The target is human carboxypeptidase Z (CPZ): NPAGECHRPPAADSATCVDLQLRTCSDAAYNHTTFPNLLQHRSWEVVEASSEYILLSVLHQLLEGQCNPDLRLLGCAVLAPRCEGGWVRRPCRHICEGLREVCQPAFDAIDMAWPYFLDCHRYFTREDEGCYDP

The starting binder is a nanobody: QVQLQESGGGLVQPGGSLRLSCAASGFTFDSYAMSWVRQAPGEGREWVSSISSSGGRTWYADSVKGRFTIARDNVKNTLYLLMDSLKSDDTAVYYCAKPYERNYWMPFDYWGQGTQVTVSS

Predicted structure:
């Protein structure tokens, strides 16, 4: 989304990496994250009370097992972004776009729109900008 | 103003039953899927059950499947949770939750005050 690139926030300041502590994301390929996350949550207490985390933790049940774990791990990359060496890595946009295309029928079957916090152009970056595969 | 008011909680023995109600006002109730979410002491919020706007489809967390029944009355603008075979693990404050948009299940943008369910062991 070219408009999303124009609205993309500046590269994050240096980050303090902390241990990833979300049960829903315990199988992520990385062990460290940072605050604020990509949704600007500033603590685990805020994340765990958020609607975004609650939905993420149950998406597989709502979708009757479809798209799990890839969709859940995609959401983990937004709520608990990978932090390495004092900076945040954003997840790859093409992974988001591919999953949206594959998973859209499952969302359509339950009359559920693609989650706003998984907007592929707002939270996900291009591969040539140093993204990672969640 | 969107308002959600839960009731029907209380103290119950293991194996017992309760029916929770959530009175809704300030929005077109029959246009939204609705959910129950609970929070046990010292834990994060846990999704329990959801029901489509018409009531034609229901979803349950694995921890409550077969024991809880979600229902709605679109004439009375009321959401229900019938809880059977209650266990001590079901002790929590139960919240009624409304999604942001008609065709979205999330984010939940309004919550009730909650109703306490205590299953004594």
């Amino acid at each position: 989304n070219p408009a999303g690139e124009c609205h993309r926030p500046p590269a994050a300041d240096s980050a303090t990496c902390v241990d990833l502590q979300l049960r829903t994301c315990s199988d992520a390929a990385y062990n460290h994250t940072t605050f604020p996350n990509l949704l600007q949550h500033r603590s685990w207490e805020v994340v765990e009370a958020s609607s975004e985390y609650i939905l993420l933790s149950v998406l597989h049940q709502l979708l009757e097992g479809q798209c799990n774990p890839d969709l859940r791990l995609l959401g983990c990359a937004v709520l608990a972004p990978r932090c390495e060496g004092g900076w945040v890595r954003r997840p790859c946009r093409h992974i988001c776009e591919g999953l949206r295309e594959v998973c859209q029928p499952a969302f359509d079957a339950i009359d559920m729109a693609w989650p706003y916090f998984l907007d592929c152009h707002r939270y996900f970056t291009r591969e040539d900008e140093g993204c990672y595969d969640p | 103003q969107v308002q959600l008011q839960e009731s029907g909680g209380g103290l119950v023995q293991p194996g017992g039953s309760l029916r929770l109600s959530c009175a809704a006002s300030g929005f077109t109730f029959d246009s939204y899927a609705m959910s129950w979410v609970r929070q046990a002491p010292g834990e994060g919020r846990e999704w329990v059950s959801s029901i489509s706007s018409s009531g034609g489809r229901t979803w349950y967390a694995d921890s409550v499947k077969g024991r809880f029944t979600i229902a709605r009355d679109n004439v009375k603008n009321t959401l229900y949770l019938l809880m059977d075979s209650l266990k001590s693990d079901d002790t929590a404050v139960y919240y009624c939750a409304k999604p942001y948009e008609r065709n979205y299940w999330m984010p939940f943008d309004y919550w009730g005050q909650g109703t306490q369910v205590t299953v004594s062991s």

Numbering runs sequentially along each chain, not by an antibody scheme. The site is largely helical, with a hydrophobic face formed by CPZ Ile54, Leu55, Val58 and Leu62, beside a loop carrying Asp111, Met112, Ala113, Tyr116 and Phe117. The nanobody meets it with CDR3, CDR2 and several framework residues. Every structure and every shift in binding here is computed, not measured.

## Mutant 1: positions 33, 106 and 108

The model says that changing alanine 33 to glycine, methionine 106 to phenylalanine and phenylalanine 108 to tyrosine strengthens the interface, making this the incumbent, or best design so far. In CDR3, Met106 lies against target Ser51 and Leu55; Phe106 keeps both and adds Met112, Tyr116 and Phe117. Tyr108 only grazes target Ser51, losing a backbone hydrogen bond, and Gly33 in CDR1 has no stable contact. A ring bridging helix and loop is the likeliest explanation, though no change is isolated.

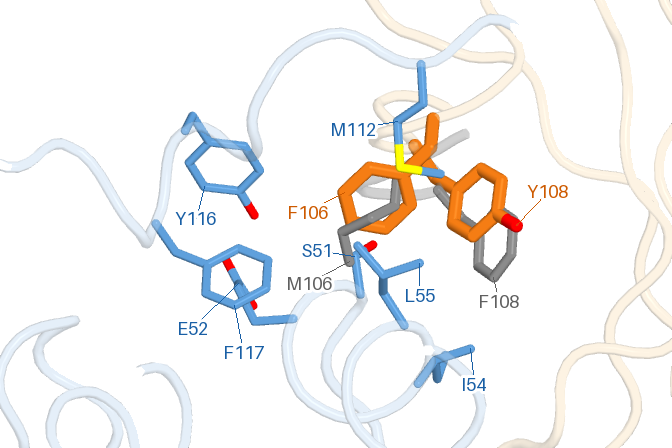
Methionine 106 to phenylalanine and phenylalanine 108 to tyrosine (old side chains gray, new orange), with target residues including Ser51, Leu55, Met112 and Tyr116 in blue. Here and below, any dashes link polar atoms that lie close in one sampled model; the text follows the consensus of the predictions, so the two can differ.

## Mutant 2: positions 57 and 106

Arginine 57 to tyrosine with phenylalanine 106 to leucine is flagged as far looser in predicted binding. No reliable pose emerges, so we can only consider what is removed. Arg57 in CDR2 donates a hydrogen bond to the target Ala109 backbone and forms a salt bridge with Asp111. Tyrosine lacks that charge, and leucine lacks the reach of Phe106; either could matter.

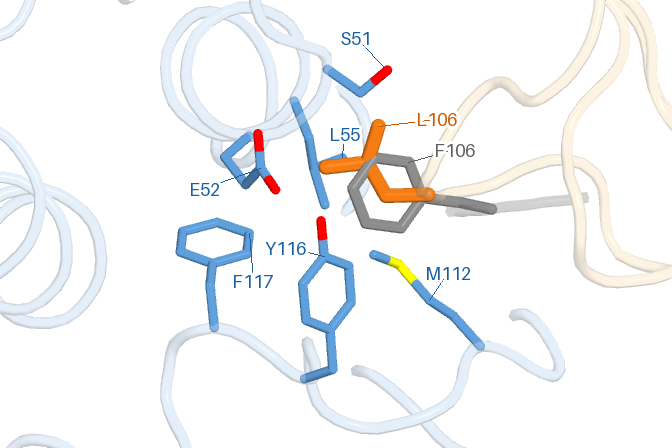
Phenylalanine 106 to leucine, among target Leu55, Met112, Tyr116 and Phe117.

## Mutant 3: positions 101 and 103

With glutamate 101 to serine and asparagine 103 to glycine, predicted binding improves, and both are kept. Neither CDR3 position does more than brush CPZ, before or after. Elsewhere, binder Val37, Trp47 and Trp59 gain target Ile54, Gln61 and Leu62 respectively, while Phe106 loses target Ser51 and Tyr116. Perhaps glycine lets the loop resettle, or shedding a negative charge helps near target Asp111.

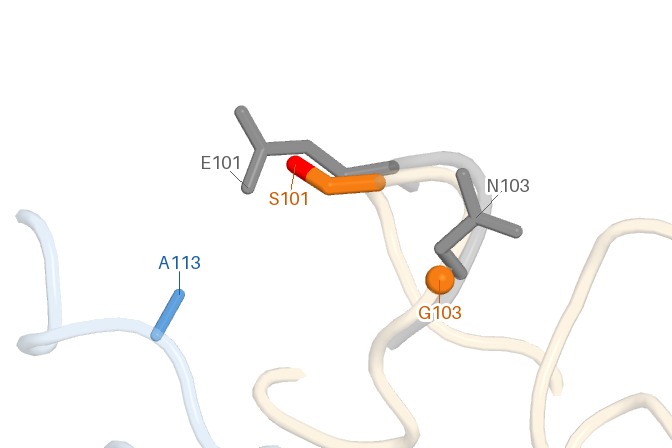
Glutamate 101 to serine and asparagine 103 to glycine, with target Ala113.

## Mutant 4: position 102

In the model, arginine 102 to lysine leaves the interface about as strong, and the incumbent stays. Both side chains are positive, and neither holds on to CPZ. A backbone hydrogen bond between binder Trp105 and target Asp111 disappears at no evident cost.

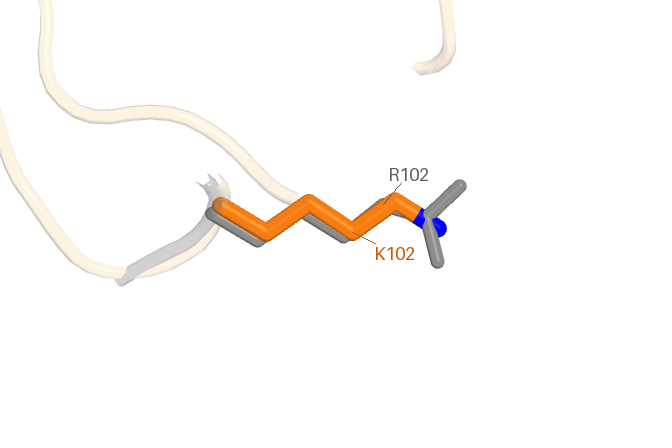
Arginine 102 to lysine, with no target residue close enough to draw.

## Mutant 5: position 100

Tyrosine 100 to histidine is predicted to bind more loosely than the incumbent. Tyr100 rests against target Tyr116, a contact the smaller, more polar histidine does not maintain. The contacts that binder Val37, Trp47 and Trp59 gained in mutant 3 also go, so the tyrosine may support this particular seating.

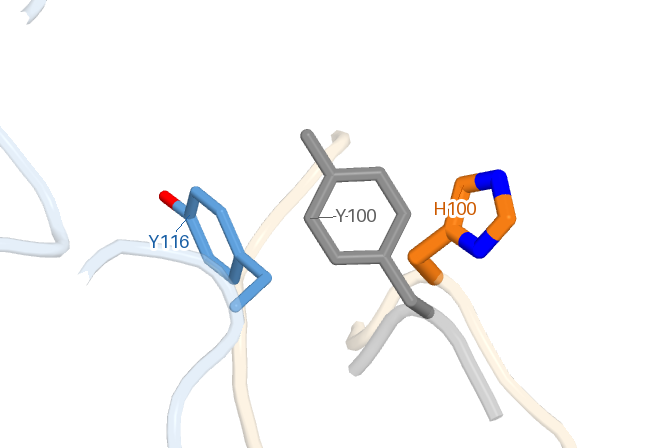
Tyrosine 100 to histidine, beside target Tyr116.

## Mutant 6: positions 52, 53 and 108

For serine 52 to asparagine, serine 53 to proline and tyrosine 108 to phenylalanine, computed binding deteriorates. In CDR2, residue 52 still only skims target Asp111, and residue 53 has no lasting contact. The incumbent's Tyr108 now lies against target Ser51 and Ile54, its backbone hydrogen-bonded to Ser51, whereas Phe108 hardly reaches Ser51. That loss could be responsible, as could proline constraining CDR2.

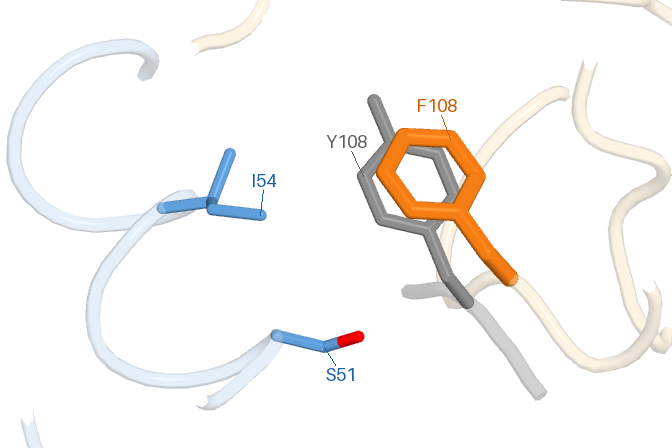
Tyrosine 108 to phenylalanine, with target Ser51 and Ile54.

## Mutant 7: positions 101, 102 and 108

The model finds that serine 101 to threonine, arginine 102 to lysine and tyrosine 108 to tryptophan leave binding about level, so the incumbent stands. Trp108 covers target Ser51 and Ile54 without the backbone hydrogen bond, and the other two stay off the interface. Binder Phe106 regains target Ser51 and Tyr116 while several framework contacts go, which may amount to an even trade.

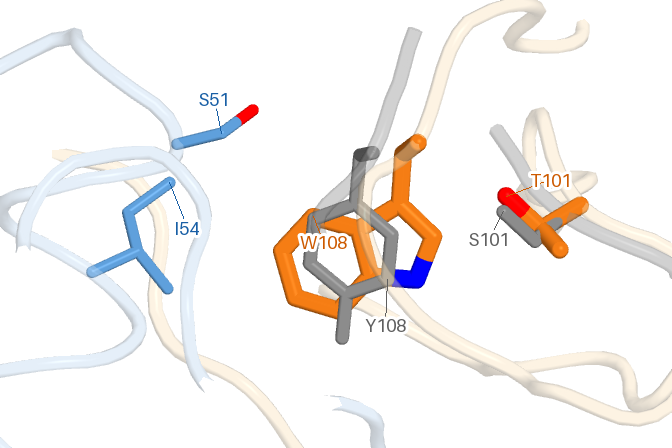
Tyrosine 108 to tryptophan and serine 101 to threonine, with target Ser51 and Ile54.

## Mutant 8: positions 100, 102 and 108

The prediction flags tyrosine 100 to lysine, arginine 102 to lysine and tyrosine 108 to tryptophan as probably looser than the incumbent. Trp108 again covers target Ser51 and Ile54, and Lys102 has no partner. Flexible, charged Lys100 gives up the aromatic contact with target Tyr116, a plausible cost that echoes mutant 5.

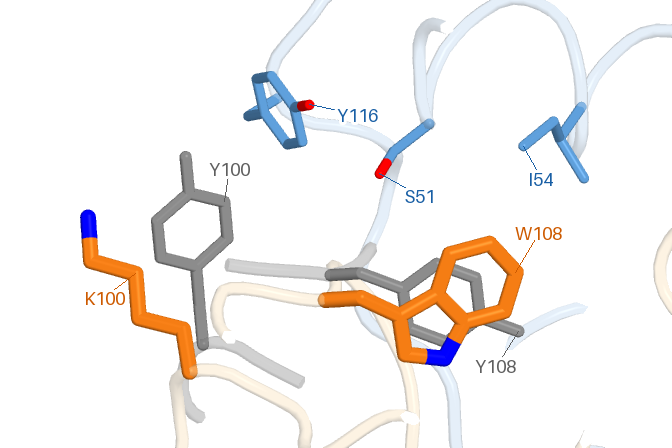
Tyrosine 108 to tryptophan and tyrosine 100 to lysine, with target Ser51, Ile54 and Tyr116.

## Mutant 9: position 108

With tyrosine 108 to tryptophan alone, predicted binding improves, giving a new incumbent. The indole keeps target Ser51 and Ile54, binder Phe106 recovers target Ser51 and Tyr116, and binder Asp62 settles against target Gln61. This packing apparently outweighs the losses, which include backbone hydrogen bonds from residue 108 to target Ser51 and from binder Arg45 to target Glu48. The companion changes in mutants 7 and 8 seem to mask the benefit.

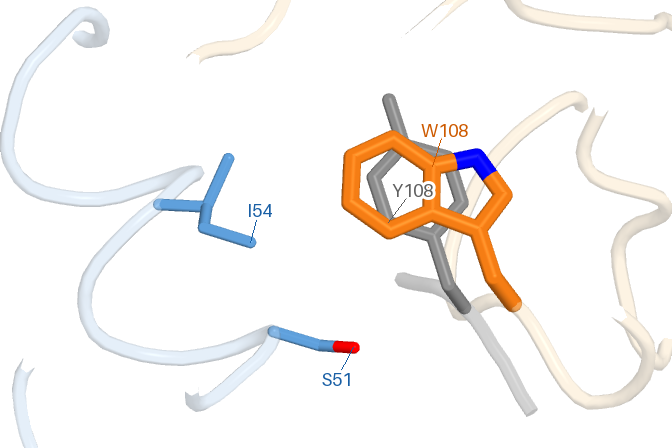
Tyrosine 108 to tryptophan, against target Ser51 and Ile54.

## Mutant 10: positions 31, 100 and 102

According to the model, serine 31 to aspartate in CDR1, tyrosine 100 to histidine and arginine 102 to lysine leave the interface much as it is, and none is kept. These positions have no steady contact before or after. Tyr100 no longer holds target Tyr116 in this incumbent, which may be why histidine now appears tolerable.

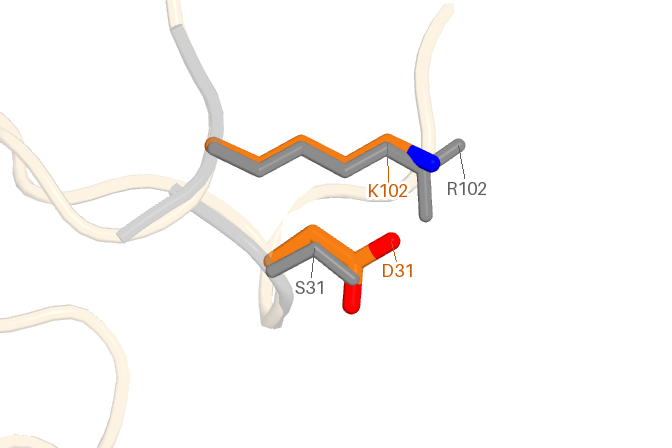
Serine 31 to aspartate and arginine 102 to lysine, with no target residue near enough to show.

## Mutant 11: position 102

Arginine 102 to lysine, now on the Trp108 background, comes out slightly looser in the prediction. Neither residue engages CPZ, and the contacts do not explain the small drop.

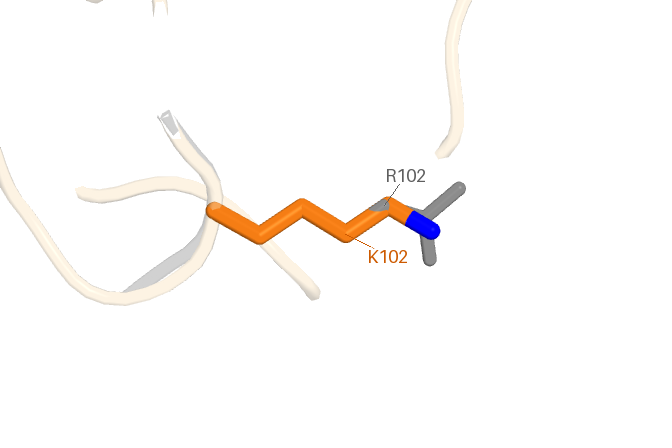
Arginine 102 to lysine, with no target residue within drawing distance.

## Mutant 12: positions 101, 102 and 108

For serine 101 to arginine, arginine 102 to lysine and tryptophan 108 to phenylalanine, computed binding deteriorates sharply. Phe108 retains target Ser51 and Ile54 and restores the backbone hydrogen bond, Arg101 grazes target Ala113, and binder Glu43 gains a salt bridge to target Arg23. These contacts do not account for the fall, though a smaller ring at 108 or a bulky charge at 101 might.

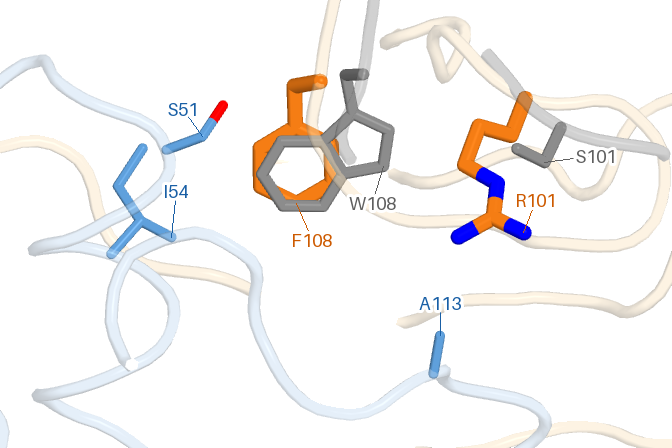
Tryptophan 108 to phenylalanine and serine 101 to arginine, with target Ser51, Ile54 and Ala113.

## Mutant 13: position 52

The model says serine 52 to tyrosine weakens the interface. Serine scarcely meets target Asp111, while tyrosine presses against it and adds a hydrogen bond. But amid other shifts, binder Trp59, Tyr104 and Trp105 lose target Asp111, Ala113 and Leu62 respectively. The large ring seems to win its contact by displacing its neighbours.

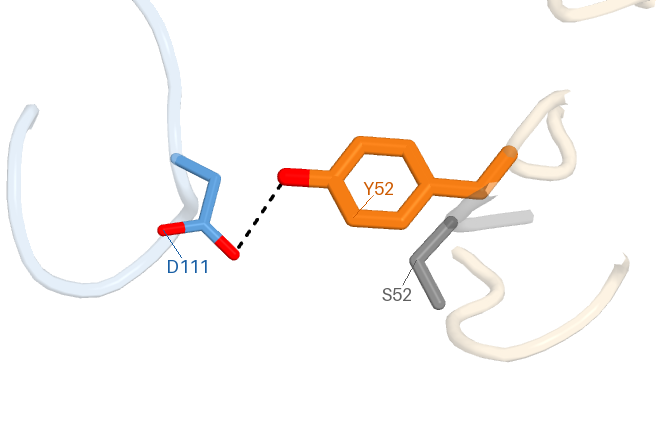
Serine 52 to tyrosine, beside target Asp111.

## Mutant 14: position 107

Proline 107 to valine is predicted to bind far more loosely than the incumbent. Both residues sit against target Tyr116, but contacts rearrange elsewhere: binder Trp59 trades target Ile110 and Asp111 for Leu62, and binder Tyr100 gains a hydrogen bond to target Tyr116. Proline's restricted backbone may hold CDR3 in a shape that valine cannot.

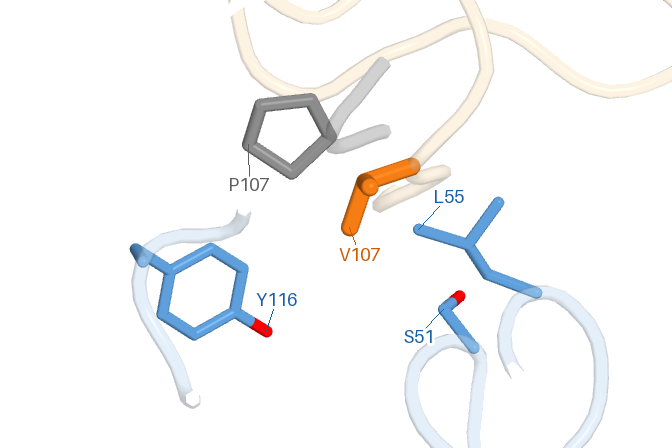
Proline 107 to valine, with target Ser51, Leu55 and Tyr116.

## The final design

The best overall is mutant 9, carrying Gly33, Ser101, Gly103, Phe106 and Trp108. Its interface is confidently modelled, and its predicted binding is far better than at the start.

Its sequence is: QVQLQESGGGLVQPGGSLRLSCAASGFTFDSYGMSWVRQAPGEGREWVSSISSSGGRTWYADSVKGRFTIARDNVKNTLYLLMDSLKSDDTAVYYCAKPYSRGYWFPWDYWGQGTQVTVSS

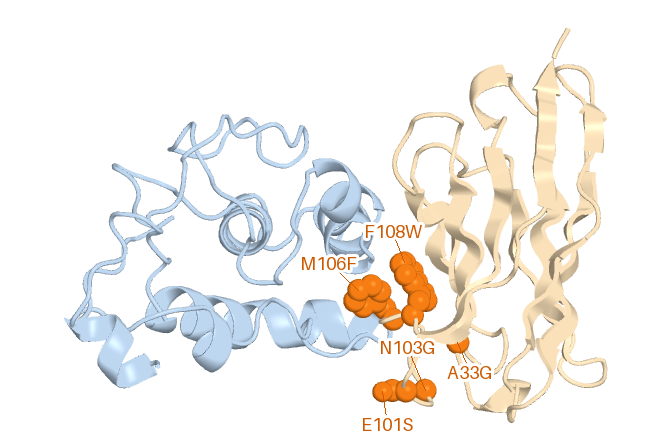
The final complex, with CPZ pale blue, the nanobody pale orange and side chains that differ from the start as orange spheres.

The predictions favor an aromatic CDR3 spanning the target's helix and loop. Phe106 bridges target Leu55 to Met112, Tyr116 and Phe117, Trp108 covers target Ser51 and Ile54, and rigid Pro107 sits between the two. Binder Tyr104 and Trp105, never varied, add packing around target Met112. In CDR2, positive Arg57 and aromatic Trp59 meet target Asp111, while framework Arg45, Trp47 and Asp62 line the helix.

The predictions also favor small side chains at binder position 52 and, as a pair, at 101 and 103. They argue against bulk at 52, valine for Pro107, or giving up Arg57 and Phe106 together, and against buying a hydrogen bond at the expense of existing packing.